# Binder substitutions against a PTS transporter EIIB subunit

The target is PTS transporter subunit EIIB from Reinekea.

Target sequence: MPEGGVAAEPADSVQPTAASPEHQQRASALLQELGGKDNVIGVLACATSRLRIELRQETQLDDTVLKTLGVTHVMKISDQVVHLLMGEQAADTEQALQSLLA

Starting binder sequence: VLSYRNLSARDLERLLDEWADQMEAAASRREALRIFRRYAAVFRRKDEEIFAGYTAEHEYLFSRIPQ

The two are predicted to dock like this:
Amino acid sequence: MPEGGVAAEPADSVQPTAASPEHQQRASALLQELGGKDNVIGVLACATSRLRIELRQETQLDDTVLKTLGVTHVMKISDQVVHLLMGEQAADTEQALQSLLA
Amino acid sequence: VLSYRNLSARDLERLLDEWADQMEAAASRREALRIFRRYAAVFRRKDEEIFAGYTAEHEYLFSRIPQ
């Protein structure tokens, strides 16, 4: 049974999510900016402040949209690897994204 | 010794992580500035966006160090 505001999802249908609906909506928007579930190979919070994203193929990132989602800067490591500077939101954002990618 | 012109993506990520670990372990803001300057030439030479992100993360990590 989900806790913390995820209602209507009994234990026998889907895995409970650890994120609130607001965090899920924000993570869903971030996922769309990254090219969707099919384009995101992995997510990992690293250091205390960055979110590492591995992509199947390069996508165009809209800095204005990303800022509304808590990303203050984008570091393009390669065509397929970006780090998103998110400060203290990085760990919660990783959890929400992992839930959506599961 | 690898020059920054030969850095792979994996090497760049490793250096960013090593730098962040050193920043988190820094005992003073003075030490944090030395750590920042140690890596600055590598990241500045690599890419303007990488260096901007590096600088922004430094400011975040630096602000968390007691004076």

Every structure and binding outcome described here comes from computation, not from measurement.

## 1. L61K

Problem: Is predicted binding worse or better with the binder substitution L61K than with the starting design, our first baseline?

Solution: Better. Leu61, on binder helix 3, only grazes target Thr48 and Ser49. Lysine hydrogen-bonds to target Thr48 and the Ala47 backbone, although binder Glu57 stops packing against target Ser49. A long hydrogen-bond donor probably suits this loop's oxygen atoms. This variant becomes the baseline.

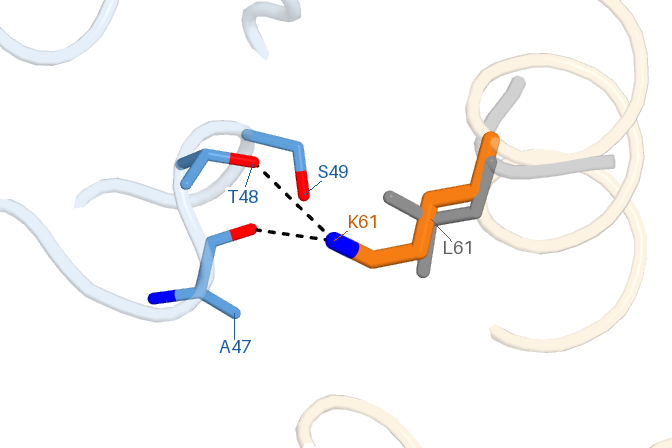
L61K beside target Ala47, Thr48 and Ser49, with the old side chain gray, the new one orange and target residues blue. In every panel, a dashed line is a polar contact in that particular model; some don't hold up in repeat predictions, and the text doesn't count them.

## 2. E57H

Problem: Does E57H make the modelled binder–target association less stable?

Solution: Yes, much less stable. On helix 3, histidine preserves Glu57's hydrogen bond to target Ser49 and its packing against Arg50 and Leu85, but not its salt bridge to Arg50. Binder Tyr60 also loses a hydrogen bond to the target's Glu88 backbone. The missing negative charge is the likely cause, and Glu57 stays.

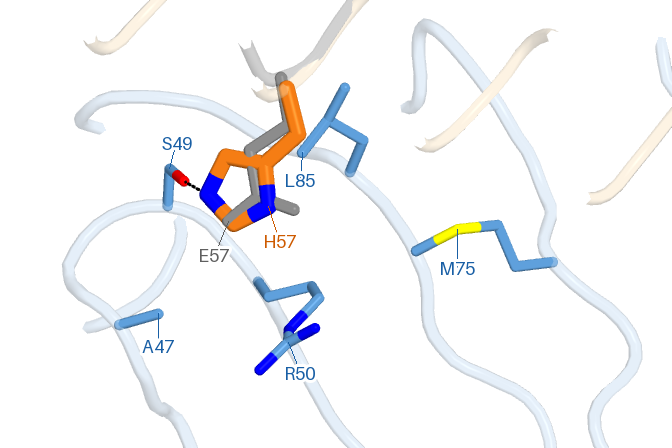
E57H with target Ala47, Ser49, Arg50, Met75 and Leu85.

## 3. L12F

Problem: Rate L12F as a modification to the binder's predicted binding.

Solution: Harmful, most likely. Both leucine and phenylalanine at this helix 1 position rest against target Ile77, so the contacts do not explain the loss. Leu12 is kept.

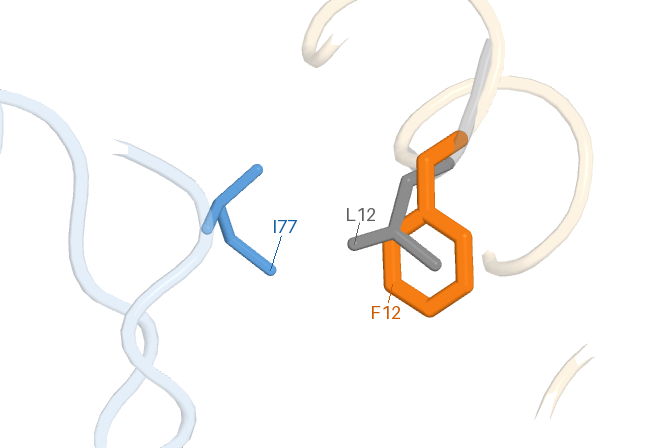
L12F next to target Ile77.

## 4. E13R

Problem: Does E13R reduce the binder's predicted affinity for the target?

Solution: Yes, sharply. Glu13, on helix 1, lies against target Arg52, Ile77 and His83, forming a salt bridge with Arg52 and a hydrogen bond with His83. The arginine variant cannot be placed reliably on the target, plausibly because an attraction to Arg52 becomes a repulsion. Glu13 stays.

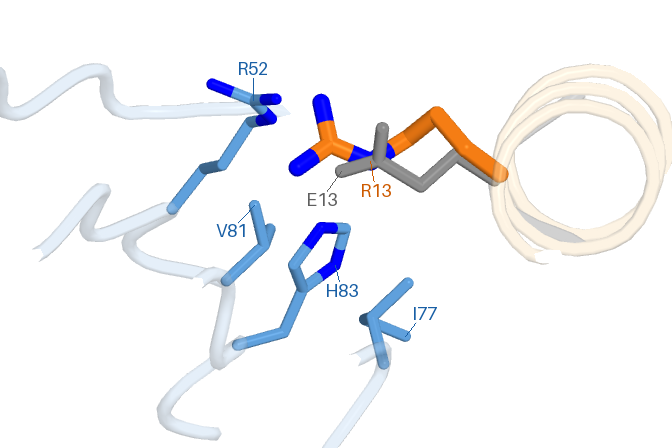
E13R laid onto the baseline pose, with target Arg52, Ile77, Val81 and His83.

## 5. A9F and A56V

Problem: How does the variant with A9F and A56V stack up against the baseline on predicted binding?

Solution: Far behind it. In the baseline, Ala9 on helix 1 touches target Ile77, and Ala56 on helix 3 touches target His73. With both enlarged, no trustworthy binding arrangement emerges. Crowding is possible, but neither substitution can be singled out, and both are dropped.

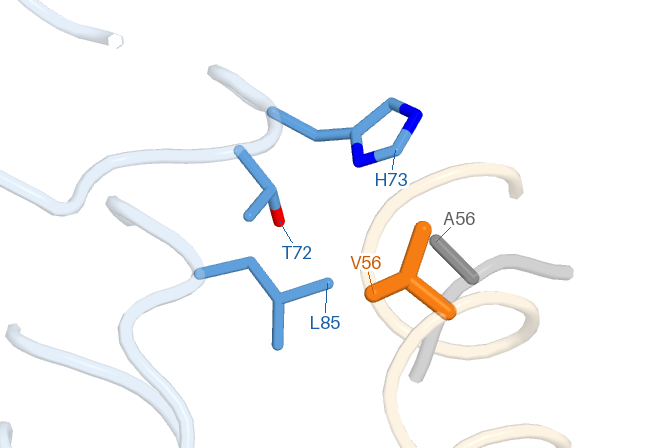
A56V laid onto the baseline pose, with target Thr72, His73 and Leu85.

## 6. L16Q

Problem: Is binding expected to be worse or better with L16Q?

Solution: Worse. Leu16, on helix 1, brushes target Arg50 and Ile77. Glutamine brushes these plus Met75 and His83 without forming a firm contact. A polar amide lacking a partner may be costly beside this partly hydrophobic surface, so leucine remains.

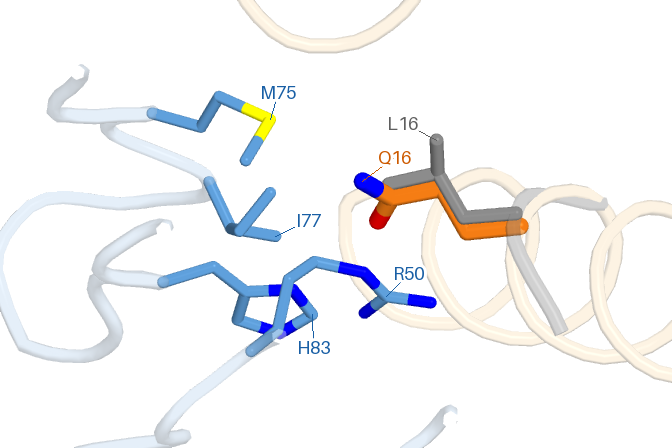
L16Q among target Arg50, Met75, Ile77 and His83.

## 7. A9L

Problem: Does A9L make the predicted association less stable?

Solution: Yes, markedly. Ala9 sits against target Ile77, whereas leucine finds no lasting contact. Binder Leu12 and Glu13 also come away from Ile77, and Glu13 loses its hydrogen bond to target His83. The bulkier side chain may push this end of helix 1 off the target. The baseline stands.

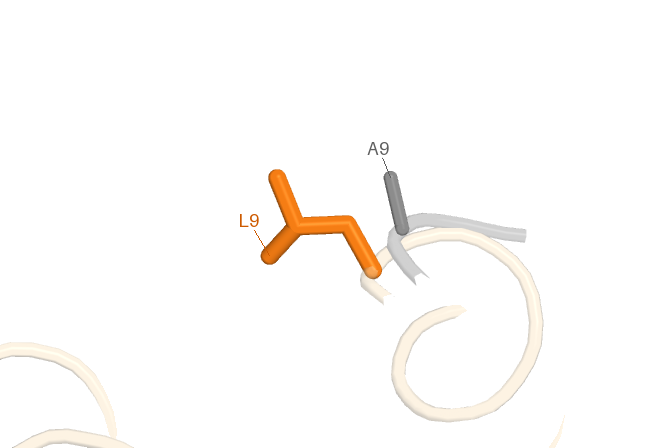
A9L with the old binder laid onto the new pose, where no target residue is near enough to be drawn.

## 8. I50L

Problem: Rate the expected effect of I50L on binding.

Solution: Neutral, most likely. Leucine takes over Ile50's packing from helix 3 against target Met75, although binder Leu12 loses its contact with target Ile77. Either hydrophobic isomer appears to serve here, and the baseline keeps isoleucine.

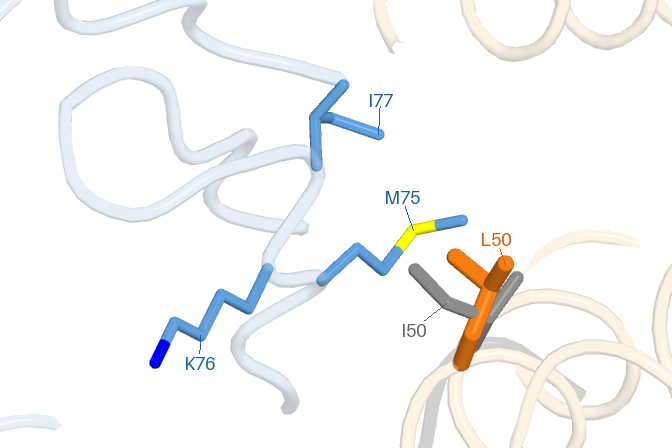
I50L near target Met75, Lys76 and Ile77.

## 9. A56T and E57W

Problem: Do A56T and E57W together reduce predicted affinity?

Solution: Yes, greatly. Binder position 56 shifts its packing from target His73 to Leu85. Trp57 keeps the Ser49 hydrogen bond and lies against target Ala47, Arg50 and Leu85, but cannot form a salt bridge to Arg50. Binder Arg64 gains one with target Glu88. As with E57H, losing the acid probably hurts, though threonine may contribute. Neither is kept.

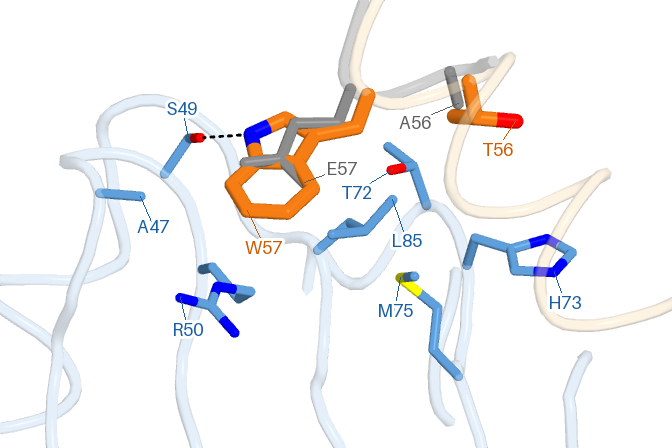
A56T and E57W with target Ala47, Ser49, Arg50, His73 and Leu85 among the residues drawn.

## 10. E49W and Y60T

Problem: How does the variant with E49W and Y60T compare with the baseline on computed binding?

Solution: Far behind it. Both positions are on helix 3. Glu49 only skims target Val74 and Met75, and tryptophan adds just a glancing contact with Asp63. Tyr60 packs against target Ser49 and Gly87 and hydrogen-bonds to the Glu88 backbone, whereas threonine holds no stable contact. Its short reach is a plausible cause, but the two effects are not separated. Both are discarded.

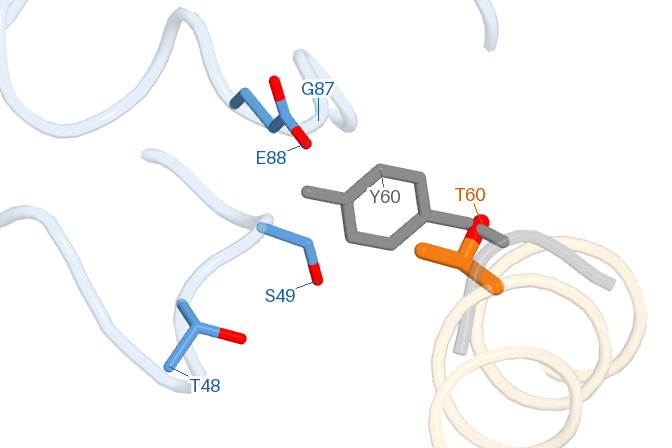
Y60T beside target Thr48, Ser49, Gly87 and Glu88.

## 11. A9P and K61F

Problem: Is modelled binding worse or better with A9P and K61F?

Solution: Worse. Pro9 keeps alanine's contact with target Ile77 and adds Ser78. Phe61 forfeits lysine's hydrogen bonds to target Ala47 and Thr48, merely grazing that loop, and binder Tyr60 loses its bond to target Glu88. These losses may outweigh the gains elsewhere: binder Leu16's backbone hydrogen-bonds to target Arg50, Glu57 packs against target Ser49, and Arg64 pairs with target Glu88. The pair is not adopted.

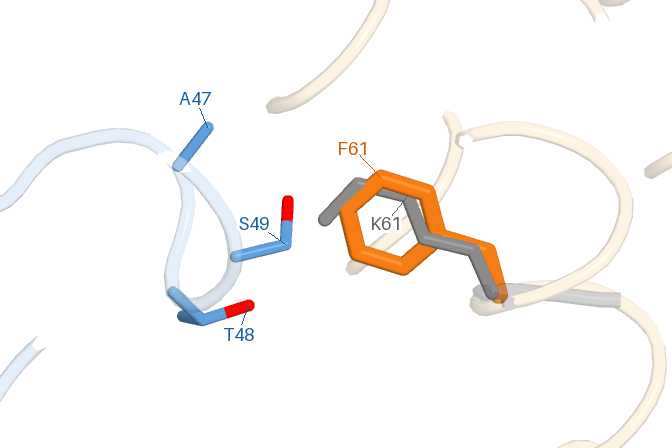
K61F beside target Ala47, Thr48 and Ser49.

## 12. A20I and K61N

Problem: Do A20I and K61N make the computed complex less stable?

Solution: Yes, it becomes less stable. On helix 1, Ile20 packs against target Ala47, which alanine only brushed, and binder Glu24 gains a hydrogen bond to the target's Thr48 backbone. Asn61, however, makes neither of lysine's hydrogen bonds, perhaps because it is too short. Each substitution's share is uncertain, and the baseline is unchanged.

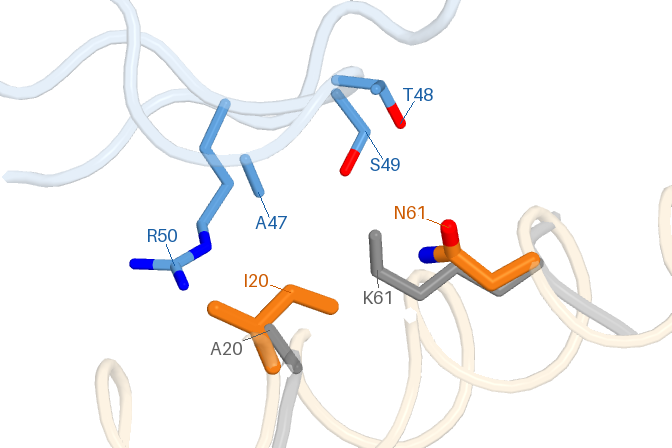
A20I and K61N with target Ala47, Thr48, Ser49 and Arg50.

## 13. E13Y

Problem: Rate E13Y as a change to predicted binding.

Solution: Very harmful, most likely. The binder adopts a different pose, with Tyr13 against target Met75 and Glu13's links to Arg52, Ile77 and His83 gone. Since a neutral ring fares badly as well as arginine, the acid itself seems to anchor the pose. Glu13 is retained.

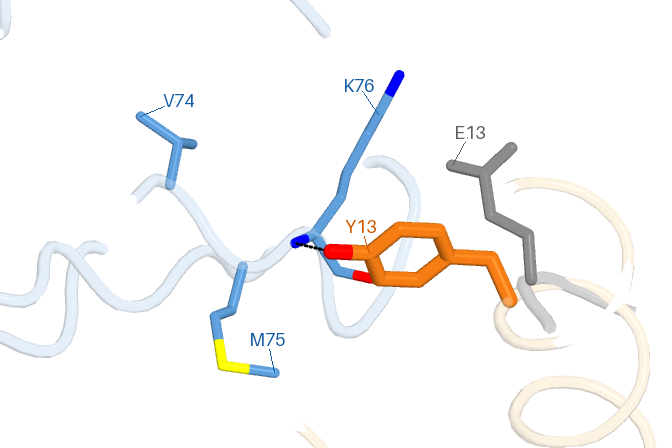
E13Y with the old binder laid onto the new pose, near target Val74, Met75 and Lys76.

## 14. E13Y and I50V

Problem: Does combining E13Y with I50V lower the expected affinity?

Solution: Yes, severely. The model finds no dependable pose, so neither Glu13's contacts around target Arg52 nor Ile50's with target Met75 have a counterpart to examine. E13Y alone is already very damaging, so little can be learned about valine. Both are set aside.

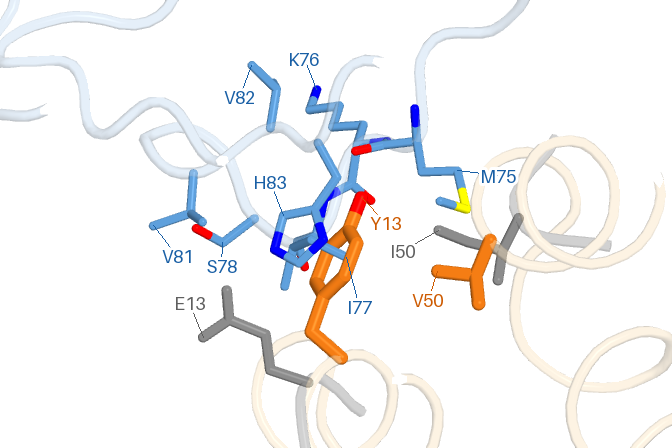
E13Y and I50V laid onto the baseline pose, with target residues including Met75, Ile77 and His83.

## 15. I50E

Problem: How does the I50E variant stack up against the baseline on predicted binding?

Solution: Far behind it. Glutamate gives up Ile50's packing against target Met75 and only grazes Lys76, while binder Leu16's backbone gains a hydrogen bond to target Arg50. Given that leucine is tolerated, Met75 appears to need a hydrophobic partner. Ile50 stays.

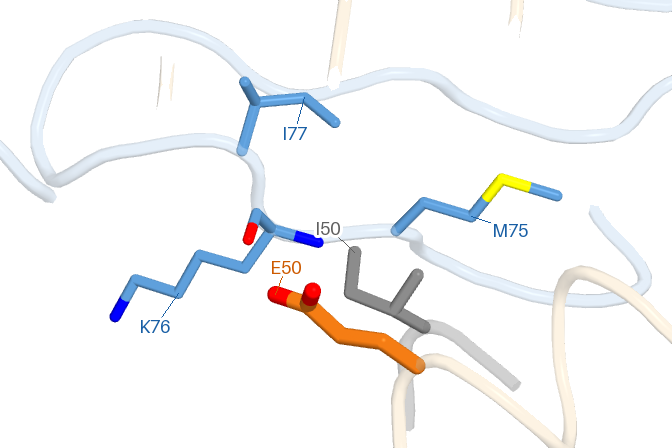
I50E near target Met75, Lys76 and Ile77.

## 16. A9P and E49N

Problem: Is predicted binding worse or better with A9P and E49N?

Solution: Better. Pro9 packs against target Ser78 in place of alanine's contact with Ile77. Where Glu49 only skimmed the target, Asn49 hydrogen-bonds to the backbone of Val74 and Lys76. An amide can both donate and accept hydrogen bonds, which probably suits this strand, but neither substitution is tested alone. Both enter the new baseline.

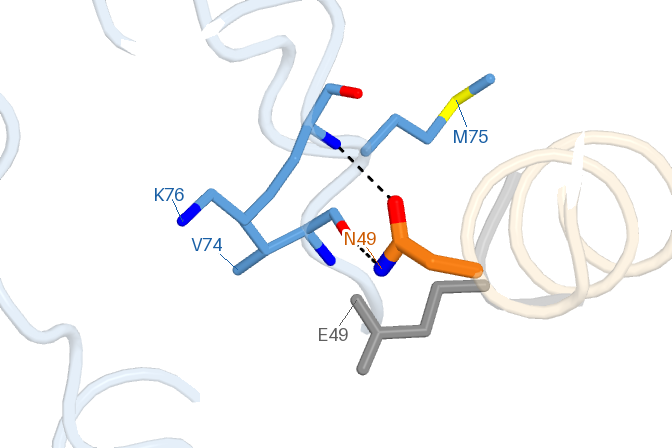
E49N alongside target Val74, Met75 and Lys76.

## 17. Y60M

Problem: Does Y60M make the modelled association less stable?

Solution: No, stability is about the same. Methionine keeps tyrosine's contact with target Gly87, trades Ser49 for Leu85, and loses the hydrogen bond to the Glu88 backbone. Packing from a long side chain may be enough here. The baseline keeps Tyr60.

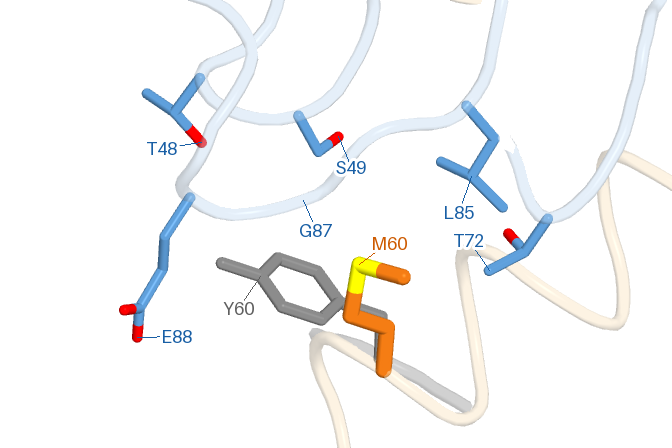
Y60M with target Ser49, Leu85, Gly87 and Glu88 among the residues drawn.

## The resulting design

The best design carries A9P, E49N and L61K. Its interface is modelled with confidence, and it is predicted to bind far better than the starting design.

Final binder sequence: VLSYRNLSPRDLERLLDEWADQMEAAASRREALRIFRRYAAVFRRKDENIFAGYTAEHEYKFSRIPQ

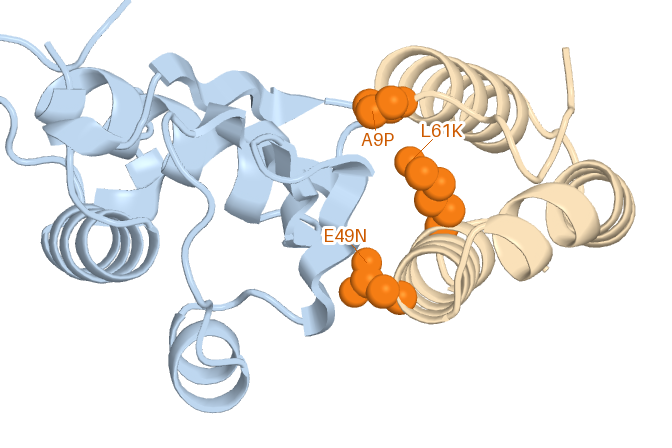
The whole final complex, with the target pale blue, the binder pale orange and side chains that differ from the start as orange spheres.

## What this target wants from a binder

The predictions favor acids facing the target's arginines: binder Glu13 at Arg52 and His83, and binder Glu57 at Arg50 and Ser49. Binder Asp17, never varied, also pairs with Arg50.

They favor aliphatic side chains over target Met75 and Ile77, with leucine at binder positions 12 and 16 and isoleucine or leucine at 50. Binder position 60 accepts tyrosine or methionine against target Gly87.

Hydrogen bonds to the target backbone also appear useful, from binder Lys61 to the Ala47 loop and from binder Asn49 to Val74 and Lys76, although Asn49's benefit is seen only together with Pro9.

The predictions argue against replacing Glu13 or Glu57, placing an acid at binder position 50, or using glutamine at 16 or phenylalanine at 12. Position 9 seems best kept compact, as alanine or proline. Alanine is also the cautious choice at 56, though larger residues there are tested only alongside other substitutions.